Fitting a minibinder to an Aeromonas Gp2 family protein

The starting design is a helical minibinder of 64 residues with no settled position on its target, an Inovirus Gp2 family protein from Aeromonas. Because the predicted placement is uncertain, none of its side chains can be assigned a reliable partner. All the structures and effects on binding described here are computed, and none is measured.

Target sequence: MAVIENSSREYLTPNFEYGGYYWPVISRYQIRKDIMHGIFKLLGQFYEKSSKLIAIRLELKMKQWSQDNQHVGHFFKQLKRKLFKHYGHCYHGYIWVREQNHATAQHYHTALLVDGHKVRHSNTIKQLAKCIWQHGYLSLPKCPFYRVHRSQIQRFQALIYRLSYLAKAETKGDRPPAVKDYQISRCIRGQ

Starting binder sequence: DFEEVVKILKKMNSKDLNTVLDFVPHYLAANGGADDSPFMEDVMHALPQLLDENDSKEEARRRQ

Each step applies one or more mutations to the working design, meaning the best variant so far, and compares the result with it.

Step 1. A30V puts a branched side chain in place of the binder's Ala30, a helix 2 residue with no defined partner. The mutation is predicted to weaken binding and is dropped. The binder still has no dependable placement, so contacts cannot explain the loss. Valine suits a helix less well than alanine does, which may contribute.

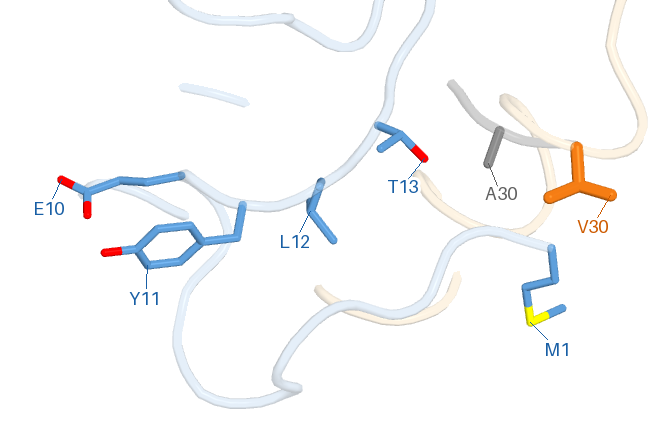
A30V is shown with the old side chain in gray, the new one in orange, and target residues Met1, Glu10, Tyr11, Leu12 and Thr13 in blue. These views use one predicted model apiece and draw its polar contacts as dashes; some don't hold up in repeat predictions, and the text doesn't count them.

Step 2. A29M/G32M installs methionines at the binder's Ala29, in helix 2, and Gly32, in the following loop. Neither original residue has a contact that can be trusted. Predicted binding weakens, and the starting design stays. The complex remains unsettled. Added bulk or the loss of a flexible glycine could be responsible, but the two mutations cannot be judged separately.

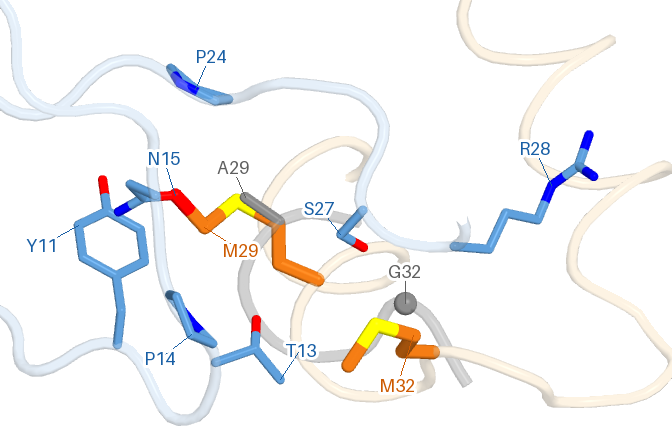
A29M/G32M appears with target residues including Asn15, Pro24, Ser27 and Arg28.

Step 3. A30V/H45D combines the valine at position 30 with an aspartate replacing the binder's His45, a helix 3 residue that also lacks an established partner. Together they are expected to weaken binding, so the pair is set aside. No reliable interface emerges, and this result alone cannot say what each mutation contributes.

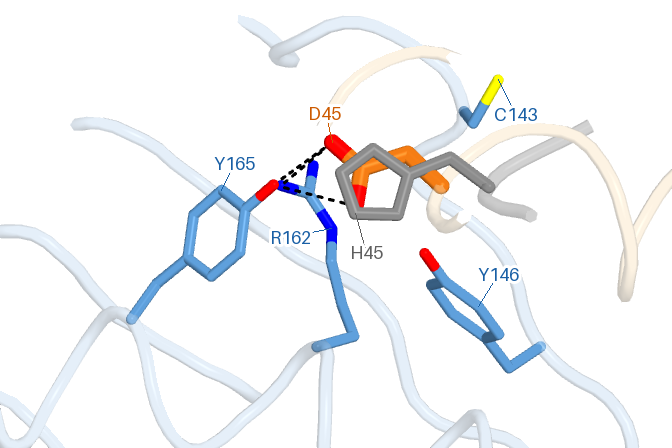
The H45D half of the pair is drawn with target Cys143, Tyr146, Arg162 and Tyr165.

Step 4. Q49F exchanges the binder's polar Gln49, in helix 3 and without a known contact, for an aromatic ring. This is predicted to weaken binding, and glutamine stays. The binder's position is still uncertain. Phenylalanine generally pays off when it can be buried, and it may find no suitable pocket here.

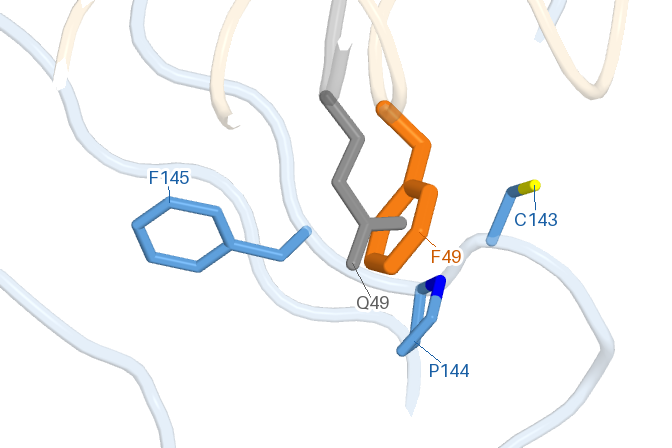
Q49F is shown beside target Cys143, Pro144 and Phe145.

Step 5. D52Y replaces Asp52, another binder residue in helix 3 with no assigned partner, with tyrosine. Computed binding is weaker, and the mutation is discarded. The swap removes a negative charge and adds a large ring, but without a trustworthy complex there is no telling which matters.

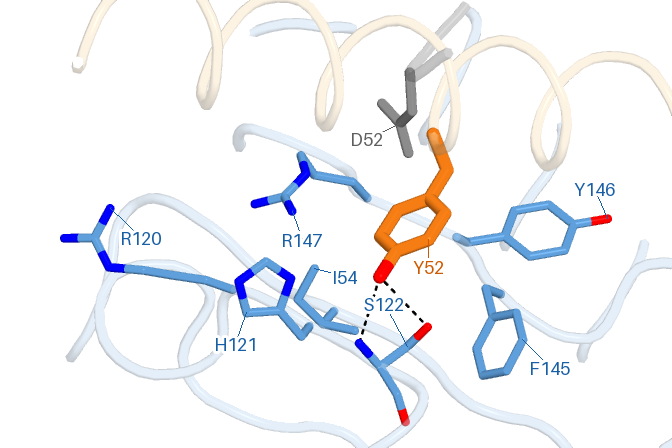
D52Y is shown among target residues including Arg120, Phe145, Tyr146 and Arg147.

Step 6. A30S adds a hydroxyl group to the binder's Ala30, whose neighbors on the target remain undefined. The prediction is for weaker binding, so alanine is retained. The variant has no clear docking position either. Serine and valine differ in polarity, yet both favor helices less than alanine, so a less stable helix 2 would fit both results.

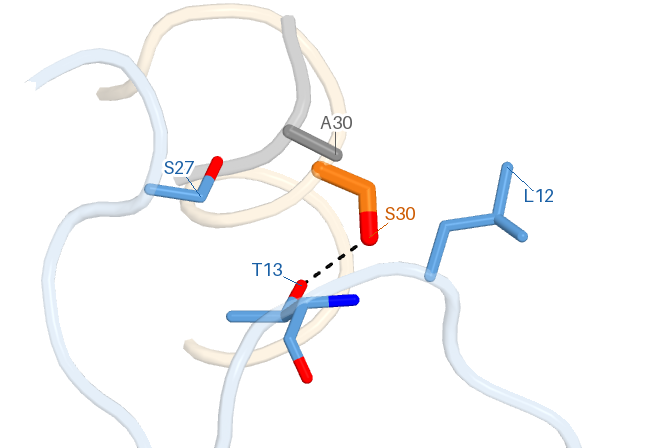
A30S is drawn with target Leu12, Thr13 and Ser27, with the old binder laid onto the new pose.

Step 7. L51D turns the binder's Leu51, a hydrophobic helix 3 residue with no firm contact, into an acid. It is predicted to weaken binding, leaving the starting sequence as the working design. Placement stays ambiguous. Aspartate may cost the helix both stability and nonpolar packing.

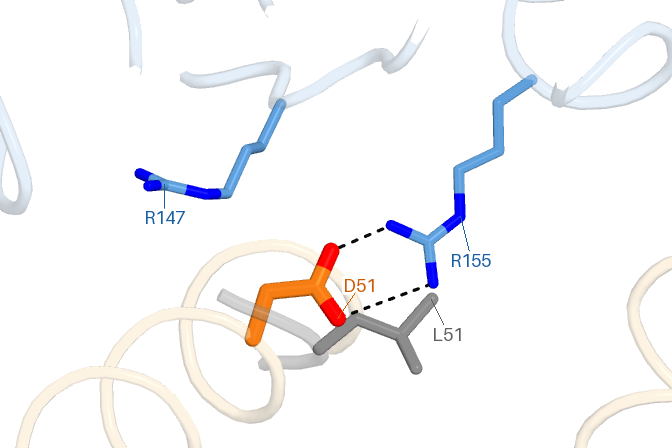
L51D appears with target Arg147 and Arg155, with the old binder superimposed on the new pose.

Step 8. H45D changes only the binder's His45, which has no defined contact in the working design. The mutation is predicted to strengthen binding greatly and is carried forward. The binder now takes a definite position, with helices 2 and 3 against the target. Its Asp45 forms a salt bridge with target Arg162, hydrogen bonds to target Tyr146 and rests against target Cys143. A compact negative group probably anchors this site in a way that a mostly neutral histidine cannot. Step 3 differs from this variant only by A30V, so the valine evidently cancels the benefit there. A losing pair can hide a useful mutation.

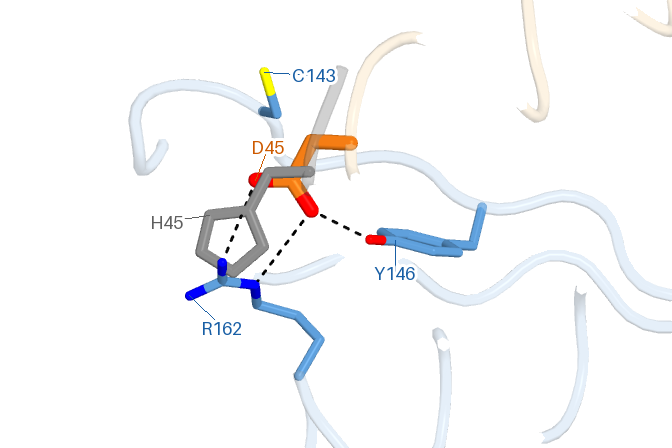
H45D is shown with target Cys143, Tyr146 and Arg162.

Step 9. D52E lengthens the binder's Asp52, which now forms salt bridges with target Arg147 and Arg155, by one methylene group. Predicted binding weakens sharply, and aspartate stays. Glu52 keeps both bridges and also packs against target Arg147, while the binder's Asp55 gains a bridge to target Arg155. These contacts do not explain the loss, though the result shows that preserving the charge is not enough.

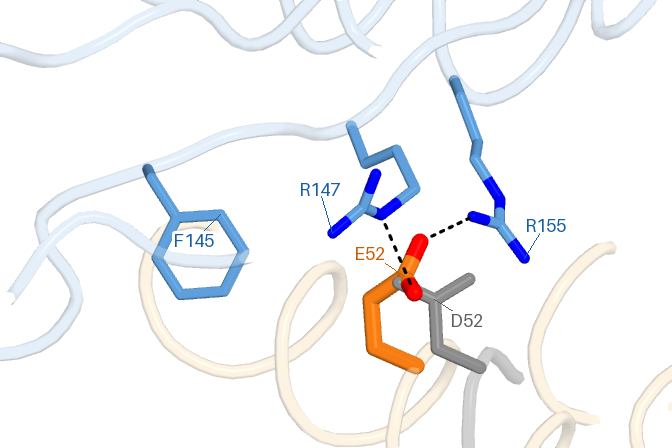
D52E is drawn alongside target Phe145, Arg147 and Arg155.

Step 10. P25M substitutes methionine for the binder's Pro25, which sits in helix 2 against target Pro24 and Ala158. The change is expected to weaken binding severely and is rejected. The binder loses its defined position. Proline is often unwelcome in a helix, but here its compact ring, or the backbone shape it imposes, may suit the close approach to the target.

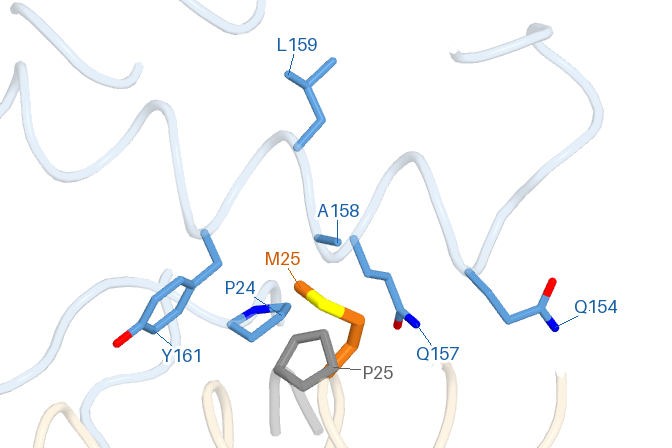
P25M is laid onto the earlier design's pose, near target residues including Pro24, Gln157, Ala158 and Tyr161.

Step 11. L28W enlarges the binder's Leu28, a helix 2 residue that leans on target Tyr161 and makes a backbone hydrogen bond to target Ser27. Modelled binding becomes far weaker, so leucine remains. No reliable arrangement of the complex survives. Tryptophan is plausibly too bulky for the space beside the tyrosine, and pushing the helix away would also strain the backbone bond.

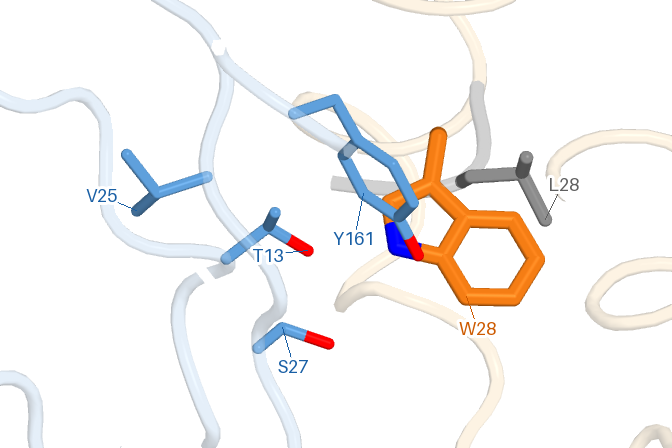
L28W is shown with target Thr13, Val25, Ser27 and Tyr161.

Step 12. L28M/A29L alters that same leucine along with the binder's Ala29, which touches target Pro24 and has its own backbone hydrogen bond to target Ser27. The pair is predicted to weaken binding greatly and is not kept. The binder's placement again becomes uncertain. Neither mutation is isolated, but backbone hydrogen bonds need a close approach, and this end of helix 2 may have little room for reshaped side chains.

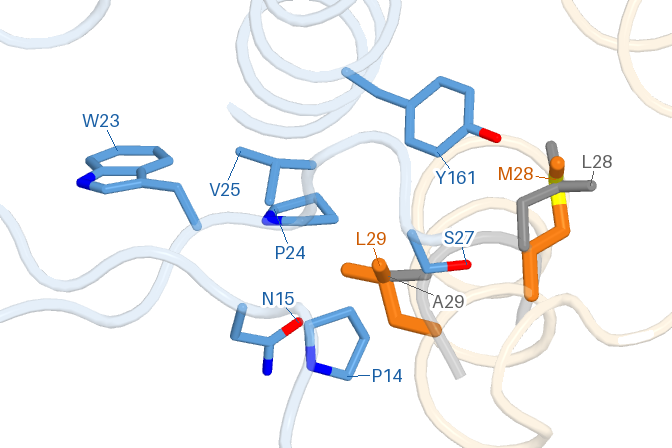
L28M/A29L is overlaid on the earlier design's pose, with target residues including Pro24, Val25, Ser27 and Tyr161.

Step 13. L21F places a ring at the binder's Leu21, in helix 2, where leucine lies against target Gln154 and Arg155. A large drop in predicted binding follows, and the working design is unchanged. The variant has no dependable interface. Although both residues are hydrophobic, a rigid, flat ring may fit against these long target side chains less well than leucine does.

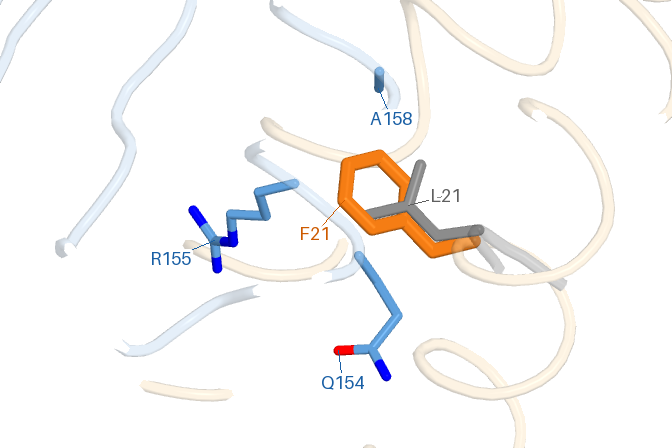
L21F is placed on the earlier design's pose beside target Gln154, Arg155 and Ala158.

Step 14. P25L/M44V changes both contacting helices. The binder's Pro25 touches target Pro24 and Ala158, while its Met44, in helix 3, packs against target Ala158, Tyr161 and Arg162. The combination is predicted to weaken binding substantially and is dropped. Leu25 reaches target Gln157, Ala158 and Tyr161 but no longer Pro24, and Val44 only grazes target Tyr146 and Tyr161. Elsewhere, binder Asp22 loses its hydrogen bond to target Gln157, and binder His26 comes off target Pro24. Binder Leu21 trades target Arg155 for Ala158, while binder Asp55 gains a salt bridge to that arginine. Leucine may displace helix 2 while valine leaves a gap, though their shares of the loss are unknown.

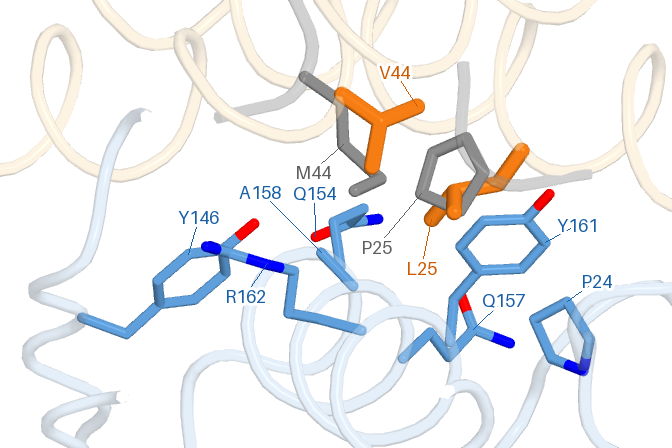
P25L/M44V is shown with target residues including Pro24, Tyr146, Gln157, Ala158, Tyr161 and Arg162.

Step 15. M44R puts a positive charge at the binder's Met44, in its seat on target Ala158, Tyr161 and Arg162. Binding is computed to be much weaker, and methionine is retained. The binder no longer docks in a defined way. Repulsion from target Arg162 is a likely factor, and losing methionine's nonpolar packing would fit both this result and the valine variant.

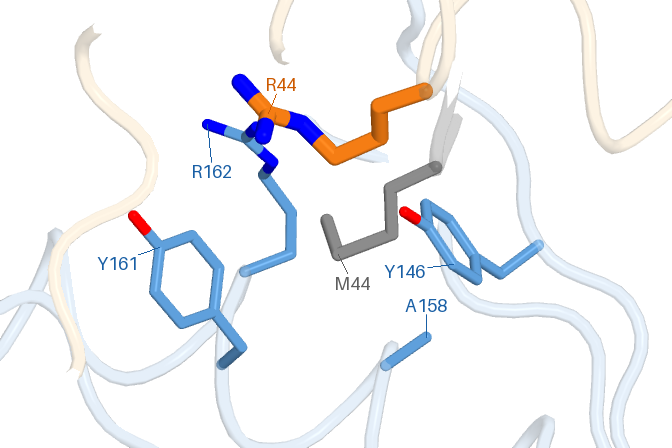
M44R is superimposed on the earlier design's pose with target Tyr146, Ala158, Tyr161 and Arg162.

Step 16. P48M/S56D changes two binder residues in helix 3: Pro48, which contacts target Tyr146 and Arg155, and Ser56, which has no consistent partner. The pair is predicted to strengthen binding greatly, and both mutations join the working design. Met48 keeps the proline's contacts and extends to target Ala158, while Asp56 forms a salt bridge with target Arg147. Binder Asp52 now packs against that arginine too, and binder Asp55 bridges to target Arg155, although that bridge also appears in the losing steps 9 and 14. Fuller packing, a more regular helix and better charge matching could all help, and neither mutation can take the credit alone.

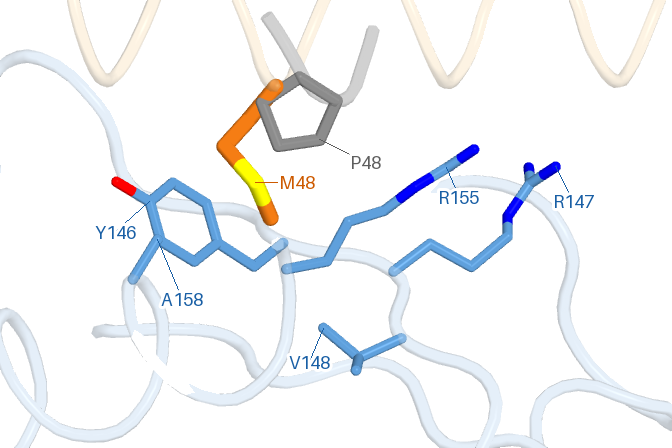
The P48M half of the pair is drawn with target Tyr146, Arg147, Val148, Arg155 and Ala158.

Step 17. S37V replaces the binder's Ser37, which lies early in helix 3 and makes no lasting contact with the target. The mutation is predicted to strengthen binding and is kept. Val37 only brushes target Arg28 and Tyr161. It may add a little nonpolar cover at the edge of the interface, but such light contact does not fully explain the gain.

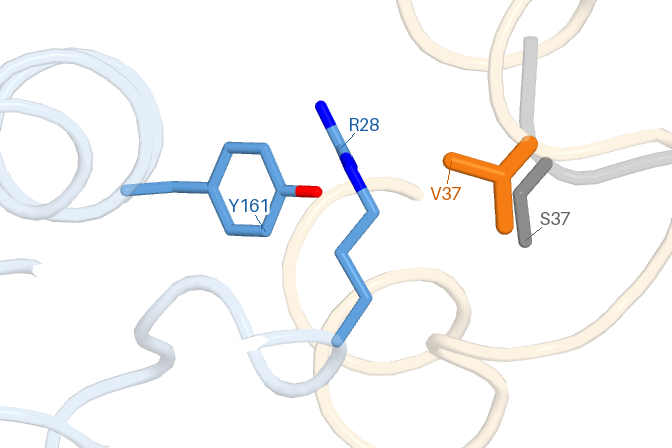
S37V is shown next to target Arg28 and Tyr161.

The best design overall carries S37V/H45D/P48M/S56D. It has a well-defined modelled interface and is predicted to bind far more strongly than the starting design.

Final binder sequence: DFEEVVKILKKMNSKDLNTVLDFVPHYLAANGGADDVPFMEDVMDALMQLLDENDDKEEARRRQ

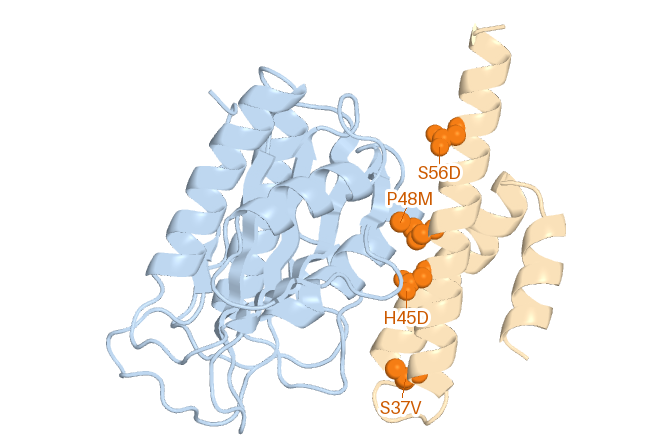
The final complex is shown with the target in pale blue, the binder in pale orange, and the side chains that differ from the start as orange spheres.

The predictions favor a binder that lays an acidic helix along this target's basic residues. The clearest case is binder Asp45, paired with target Arg162 and Tyr146. Around it, binder Glu41 meets target Arg28 and Arg162, and binder Asp42 meets target Lys142. Farther along, the binder's Asp52, Asp55, Asp56 and Glu59 engage the patch formed by target Arg120, Arg147 and Arg155. Position and length matter as well as charge: aspartate is preferred to glutamate or tyrosine at binder position 52, while leucine is preferred to aspartate at 51, at least in the starting design.

Beside those charges, the predictions favor flexible nonpolar side chains, with binder Met44 and Met48 covering the surface around target Tyr146, Ala158 and Tyr161, and valine at the rim in position 37. On the binder's helix 2, they favor keeping Leu21, Pro25, Leu28, Ala29 and Ala30, an arrangement that lets the backbone hydrogen bond to target Ser27. The changes to avoid are extra bulk on that closely fitted helix, a positive charge at position 44, and the loss or lengthening of the aspartate at position 52.